# Tuning a minibinder against LptA

Target, the lipopolysaccharide export system protein LptA from Gammaproteobacteria: MPMPRSAFRRLFGVALLCIAPTTIALESDRKQPIYIDADRVELDEAKGLNTYSGSVVVVQGTMQINADRLVIHTADRKPTRYVATGTPARYKQQPNPDEGDVVGTGNTIEYRVSEKKLYLRGDAHITRQGDVFQGDRLVYDTARDLVSGSGGQGGRIRMIIQPQDSEQ

Starting minibinder, 76 residues: NGVYPLGPRSFEEQLPEGADEEEAEAQYRQNLENLREVFAARRERAGDTEESREQLRRFEEETRRGYEEWLRRRRQ

In silico complex, binder last:
Amino acid sequence: MPMPRSAFRRLFGVALLCIAPTTIALESDRKQPIYIDADRVELDEAKGLNTYSGSVVVVQGTMQINADRLVIHTADRKPTRYVATGTPARYKQQPNPDEGDVVGTGNTIEYRVSEKKLYLRGDAHITRQGDVFQGDRLVYDTARDLVSGSGGQGGRIRMIIQPQDSEQ
Amino acid sequence: NGVYPLGPRSFEEQLPEGADEEEAEAQYRQNLENLREVFAARRERAGDTEESREQLRRFEEETRRGYEEWLRRRRQ
């Protein structure tokens, strides 16, 4: 049976890459629905607190959070602040389709919606485009795709550049 | 227990201003993918139950209904 075995993935009409560039994926994610899986939830509208506990998973577009506990602060039924805690809590997002994920871990990860910033505290690590950042307190600016250390006494950042072991 | 939605209530709120039908279809597919990802994580953790499958179907139908309603309004 001589079938030429070329690896054709015949996906015709492949839309051809009509990817509209530069819709920043981080901004697009913010408009998308948030889905939260947890063992337990407590909704306290009078206090503006939604508390999720037990193997929490959050998905919003390309963004994902894994934690033991999540508290979402709301005002007028809109999220204003997310506080995830875990051992560690983990955040992942793809800021650009052509780039790898940004991954962050820490004992606490706080996202402040109006600032568009993630604050990672307690053995914090961020990996971005292969670079590793470590510190007691790290800040990821999601609007600018920038990692920095938070202020305050003792906030130091260590950058660890991993050797590119892609070899030939 | 279960999957809890939060955020924009209508399909229109999820789209950029002036979105066309191609953009809306892409958003709809992304919404389904995200739903299936969350429920896959739930199956890994808590097993594949009929209750979980029914919940996924309800969310998928709500998602489809919002998309189809947006299409209907635009095509008037």
């Amino acid at each position: 049976m001589p079938m030429p075995r070329s690896a054709f993935r015949r996906l015709f009409g492949v839309a051809l890459l009509c990817i509209a560039p530069t819709t920043i994926a981080l901004e697009s994610d913010r408009k998308q629905p948030i889905y939260i899986d947890a063992d337990r939830v407590e909704l306290d509208e009078a206090k503006g607190l939604n508390t999720y506990s037990g193997s929490v998973v959050v998905v919003q577009g390309t963004m994902q959070i894994n934690a033991d506990r999540l508290v979402i602060h709301t005002a007028d039924r809109k999220p204003t602040r997310y506080v995830a805690t875990g051992t560690p809590a983990r955040y992942k997002q793809q800021p650009n389709p052509d780039e790898g994920d940004v991954v962050g871990t820490g004992n606490t990860i706080e996202y402040r919606v109006s600032e568009k910033k993630l604050y990672l505290r307690g053995d914090a690590h961020i990996t971005r485009q292969g670079d590793v950042f470590q510190g007691d307190r790290l800040v990821y600016d999601t609007a600018r795709d920038l990692v920095s250390g938070s202020g305050g006494q003792g906030g130091r950042i260590r950058m660890i550049i991993q050797p590119q072991d892609s070899e030939q | 227990n279960g999957v809890y939605p939060l955020g924009p209530r209508s399909f229109e709120e999820q789209l950029p201003e002036g979105a066309d039908e191609e953009e809306a279809e892409a958003q709809y597919r992304q919404n389904l993918e995200n739903l299936r990802e969350v429920f896959a994580a739930r199956r890994e953790r808590a097993g594949d139950t009929e209750e979980s499958r029914e919940q996924l179907r309800r969310f998928e139908e709500e998602t489809r209904r919002g998309y189809e309603e947006w299409l209907r309004r635009r095509r008037q």

The site is an exposed β-strand edge and the sheet face beside it. Binder Y4 and L6 pair through their backbones with target I36 and I34. The binder's first helix lies across target Y35, V57 and V59, with its R42 and R45 reaching an acidic patch, target D37 and D39.

Every structure and binding outcome here comes from computational prediction, and none has been measured. Each step mutates the parent sequence, meaning the best design so far.

## 1. L6H/R42F

L6H/R42F is predicted to be damaging. In the parent, strand residue L6 nestles among target I34, I36, I72 and P79, while R42 forms a salt bridge with target D37. The mutant cannot be placed reliably, so its contacts are unknown. Either a polar ring in a hydrophobic site or the lost charge could be responsible.

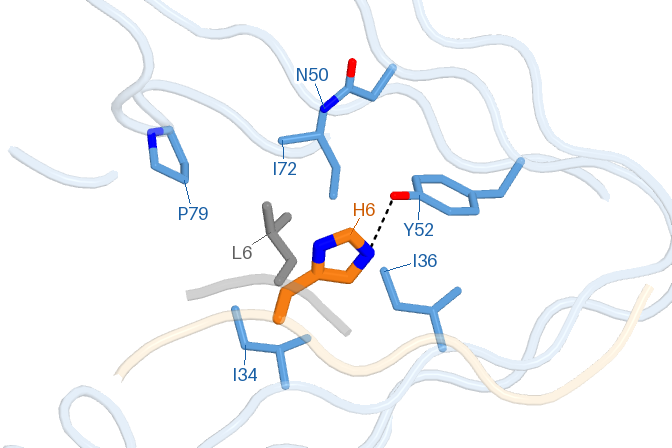
L6H, with the old side chain gray, the new one orange, and target residues including I34, I36, I72 and P79 blue. Only one of the repeated predictions is pictured each time, with dashes for its possible hydrogen bonds; only those that persist from model to model count as bonds in the text.

## 2. P5V

P5V ranks far better and becomes the parent. Both side chains rest against target Y35, and the contact changes elsewhere are mixed. The likely explanation is the backbone: this position sits between the two residues that pair with LptA, and β-branched valine suits a strand much better than proline.

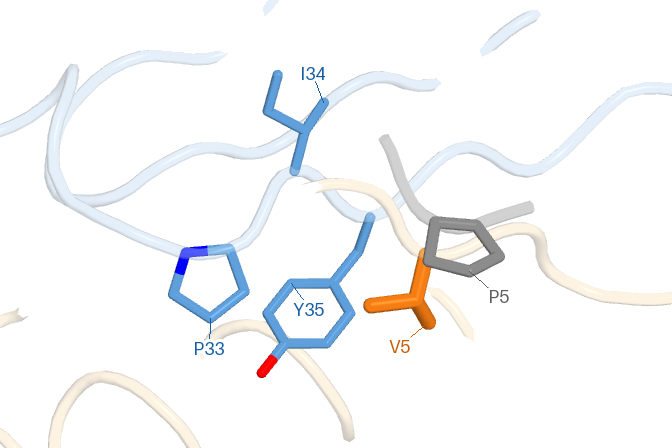
P5V beside target P33, I34 and Y35.

## 3. E13Q/P16K

E13Q/P16K leaves predicted binding about the same, so the parent stays. Both loop positions only graze target K31 before and after, and the new lysine also brushes target I24. They seem too peripheral for the change in charge to matter.

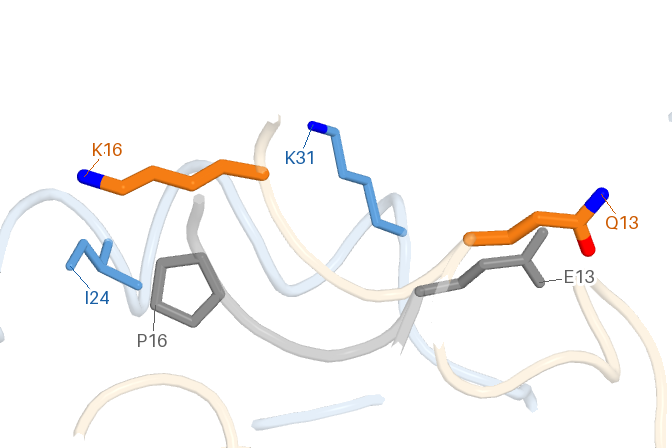
E13Q and P16K near target I24 and K31.

## 4. A41D

Predicted binding is weaker with A41D, and it is dropped. The alanine, on the first helix, sits against target V57. Aspartate gives up that contact and brings a negative charge close to target D37, which probably repels it.

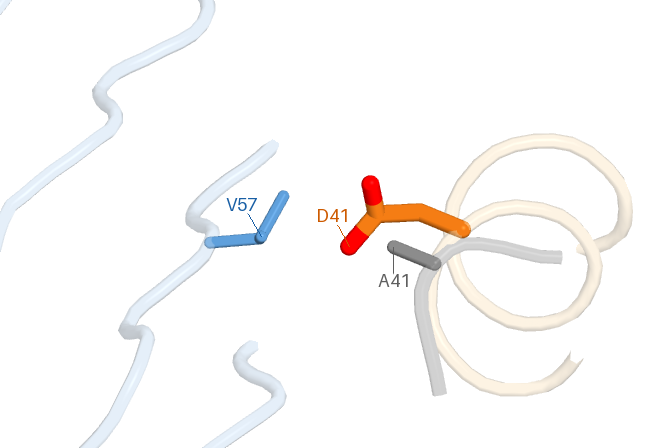
A41D with target V57.

## 5. Q14I/V38I

Q14I/V38I is predicted to be advantageous and is carried forward. Loop residue 14 keeps its contact with target P33, now offering the ring a nonpolar partner. On the helix, I38 retains target Y35 and V59 and extends to I36, D37 and V57. Improved hydrophobic packing is plausible at either position, but this step cannot separate them.

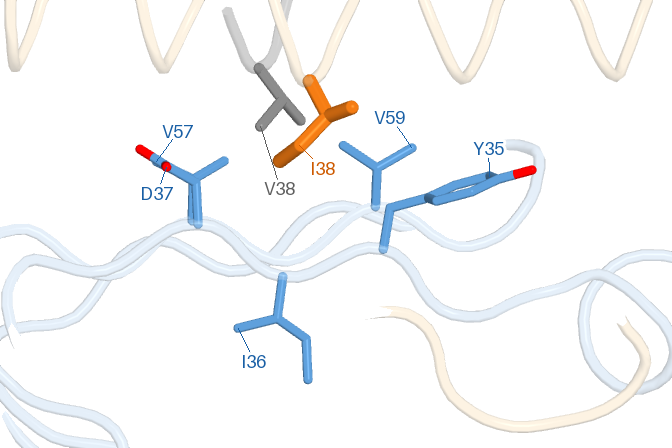
V38I among target Y35, I36, D37, V57 and V59.

## 6. V3Y/N31T

V3Y/N31T ranks far worse and is discarded. Just before the binder's strand, Y3 leans on target Y35 as valine did. Helix residue 31 swaps a glancing contact with target Q32 for one with Y35. Binder G2 even gains a backbone hydrogen bond to target A38, so the contacts do not explain the drop.

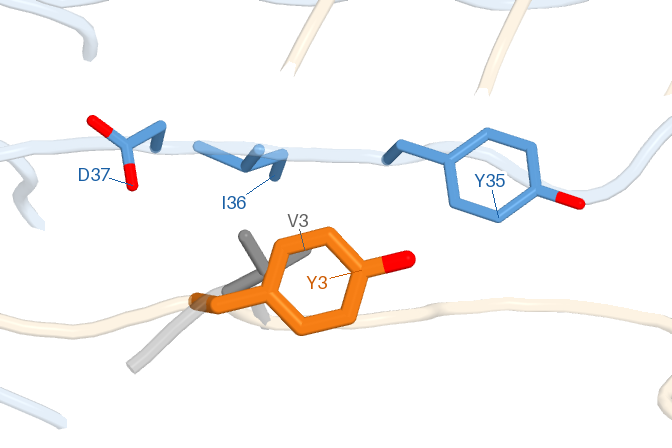
V3Y beside target Y35, I36 and D37.

## 7. G2A/V5S

With G2A/V5S, predicted binding is weaker, and the parent stands. Near the N-terminus, A2 only skims the target, much as glycine did. S5 still meets target Y35, but binder V3 loses that ring and I38 loses target I36. Serine's smaller nonpolar surface and lower strand propensity may be the cost, though G2A could contribute.

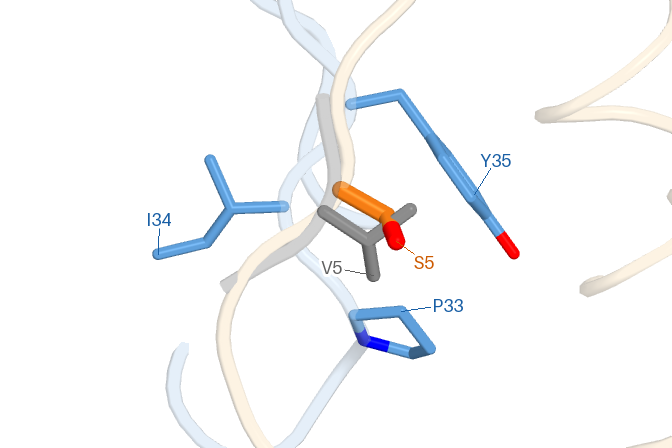
V5S beside target P33, I34 and Y35.

## 8. I14L/Q30Y

I14L/Q30Y is predicted to be tolerated, ranking level with the parent, which is retained. Leucine covers target P33 as isoleucine did. On the helix, Y30 turns light contacts with target Q32 and G61 into firm packing and hydrogen-bonds to the backbone of target T62. Binder V3, I38 and R45 each lose some packing, which may offset the gain.

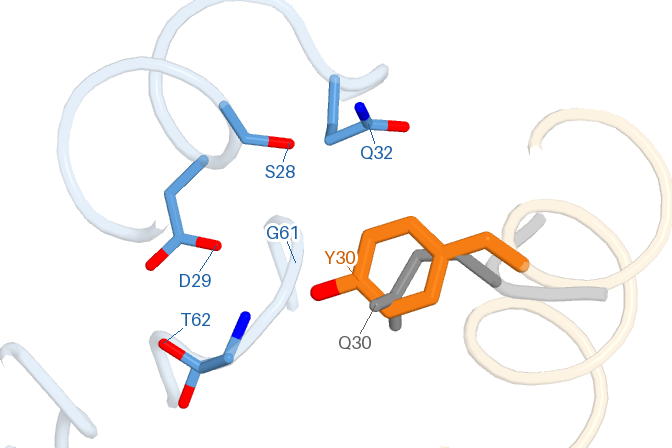
Q30Y with target Q32, G61 and T62.

## 9. N34S/S52A

N34S/S52A ranks better and becomes the parent. On the first helix, S34 keeps target Y35 but gives up asparagine's contacts with target V59 and G61, including a hydrogen bond to the G61 backbone. Residue 52, on the second helix, has no lasting target contact in either form. Binder N1 gains a hydrogen bond to the backbone of target D39, but the contacts offer no clear explanation. Alanine may stabilize its helix, although neither mutation is tested alone.

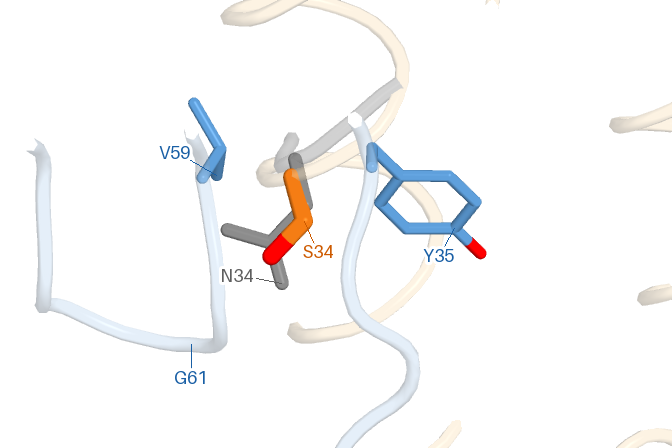
N34S with target Y35, V59 and G61.

## 10. N31D/R45Y

Predicted binding is much weaker for N31D/R45Y, and the pair is rejected. R45 forms salt bridges with target D37 and D39; tyrosine loses both and lies against target S55 and V57. Residue 31 stays in marginal contact with target Q32. The lost charge pairing is the likeliest cause, though the added aspartate may share the blame.

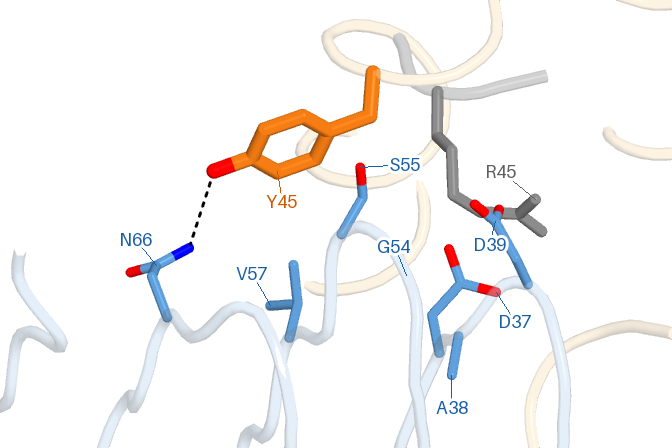
R45Y with target D37, D39, S55 and V57.

## 11. I38V/Q55E

I38V/Q55E makes no appreciable difference to the ranking and is not adopted. Valine keeps target V57 and V59 but lets go of Y35, I36 and D37. Binder residue 55, on the second helix, has no stable contact with LptA either way. A new salt bridge between binder E37 and target K92 might compensate for the reduced packing.

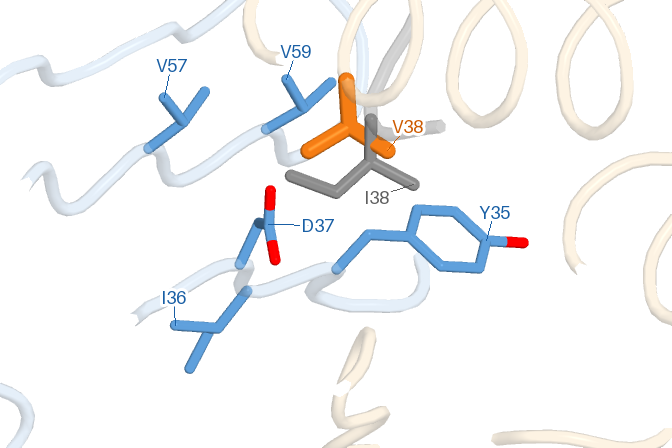
I38V among target Y35, I36, D37, V57 and V59.

## 12. I38V

On its own, I38V ranks worse, so the parent keeps isoleucine. Valine holds only target Y35 and V59, and the binder shifts on the sheet. The extra methyl group appears useful in this background, and the comparison with step 11 suggests that Q55E was making up for its loss.

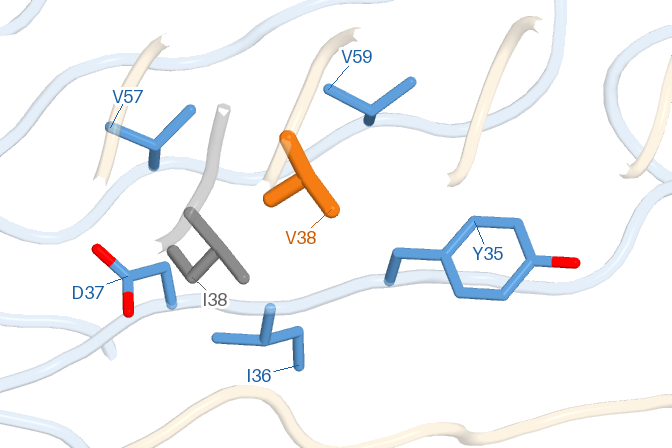
I38V with target Y35, V57 and V59.

## 13. A26R/I38V

A26R/I38V is predicted to be advantageous, and both mutations enter the parent. V38 again touches only target Y35 and V59. Since I38V alone ranks worse on the same parent, the credit goes to A26R, although this first-helix position makes no persistent target contact before or after. The effect may be indirect: nearby, binder Q27 gains a hydrogen bond to target Q32, and binder N31 gains one to target Y35.

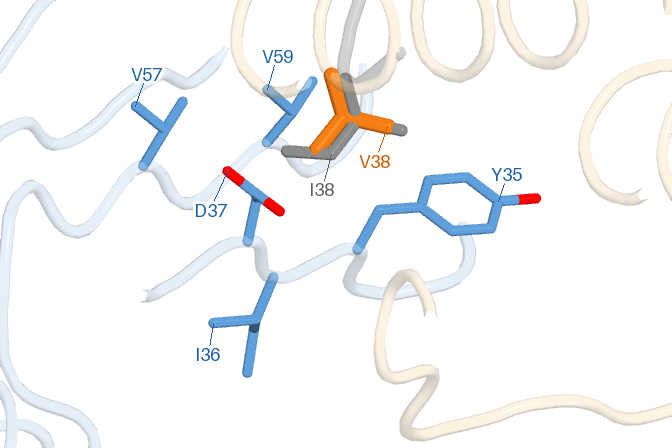
I38V beside target Y35, D37, V57 and V59.

## 14. Q30P

Q30P is predicted to be severely damaging and is discarded. In the current parent, Q30 lies against target Q32 and G61 and hydrogen-bonds to the G61 backbone. Proline barely reaches Q32 and, lacking an amide hydrogen, probably distorts the helix. That would fit the loss of binder R45's packing against target A38 and D39 further along.

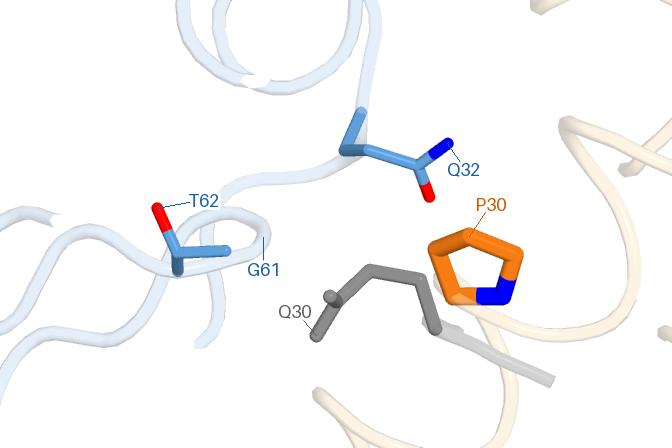
Q30P with target Q32, G61 and T62.

## 15. Q30R/L35F

Q30R/L35F ranks worse, leaving the parent unchanged. R30 still lies against target Q32 and G61, but trades the G61 hydrogen bond for one to target S28 and a salt bridge with target D29. F35, on the same helix, contacts target Y35 as leucine did. The binder shifts, perhaps to accommodate the bulkier ring or arginine's new partners; the two effects cannot be separated.

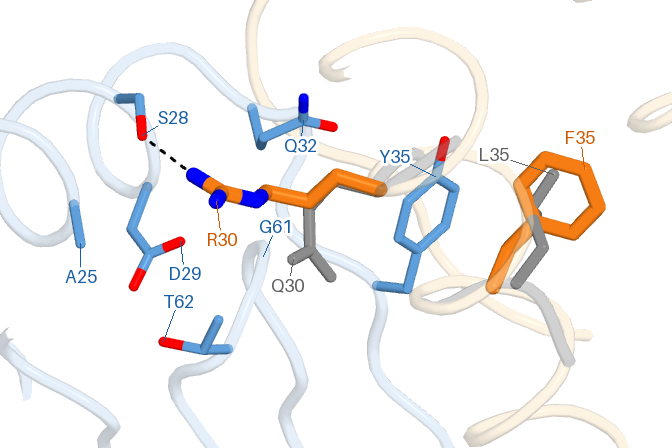
Q30R and L35F with target S28, D29, Q32, Y35 and G61.

## 16. Y4H/L6V

Predicted binding is essentially unchanged by Y4H/L6V, and the parent is kept. Both strand residues preserve their backbone hydrogen bonds. H4 exchanges target V41 for L43 and adds a hydrogen bond to its packing with target Y52. V6 keeps target I34 and exchanges I72 for P79. With strand pairing intact, these side chains seem to have some latitude.

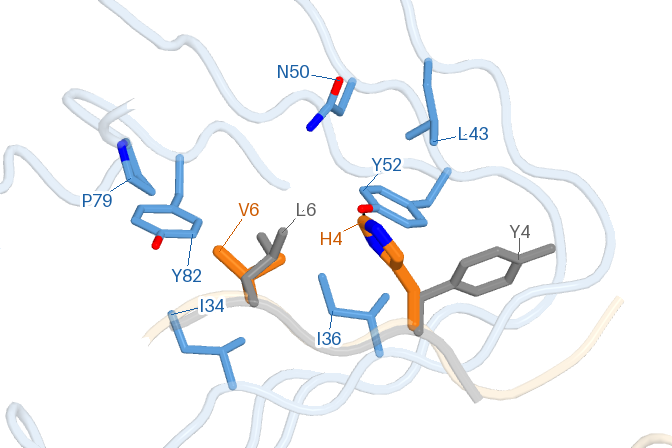
Y4H and L6V with target I34, I36, L43, Y52 and P79.

## The resulting design

The best design comes from step 13 and ranks far better than the start, with a confidently predicted interface. It carries P5V/Q14I/A26R/N34S/S52A, position 38 having returned to valine.

Final sequence: NGVYVLGPRSFEEILPEGADEEEAERQYRQNLESLREVFAARRERAGDTEEAREQLRRFEEETRRGYEEWLRRRRQ

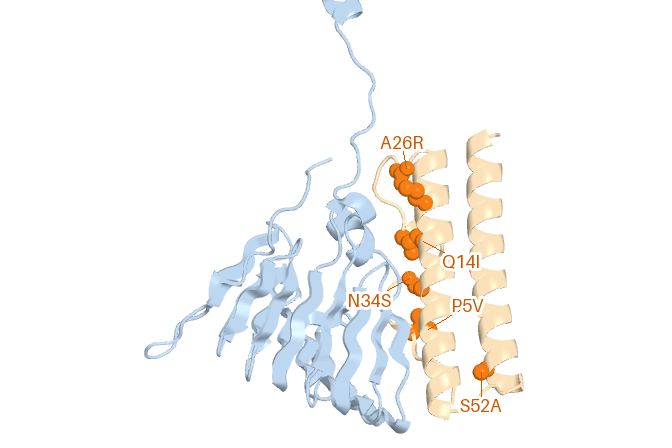
The final complex, with LptA pale blue, the binder pale orange, and side chains that differ from the start as orange spheres.

## What LptA wants from a binder

The predictions favor a short strand whose positions 4 and 6 pair with target I36 and I34. They support an aromatic ring at 4, an aliphatic side chain at 6 and, most clearly, valine over proline between them.

On the sheet face, they favor modest nonpolar side chains: binder L35 on target Y35, isoleucine or valine at 38 over target V59 depending on the background, and A41 against target V57. Isoleucine or leucine at 14 covers target P33. Polar contacts flank this patch, with binder Q30 at target G61 and arginines at 42 and 45 facing the acidic target D37 and D39. Positions outside the interface, such as 26, can matter too.

The predictions argue against proline within the pairing strand or contact helix, and against negative charge beside target D37. Paired mutations also suggest caution about removing either arginine, putting polar residues at 5 or 6, or adding bulk at 3 or 35. Extra contacts alone do not reliably strengthen predicted binding.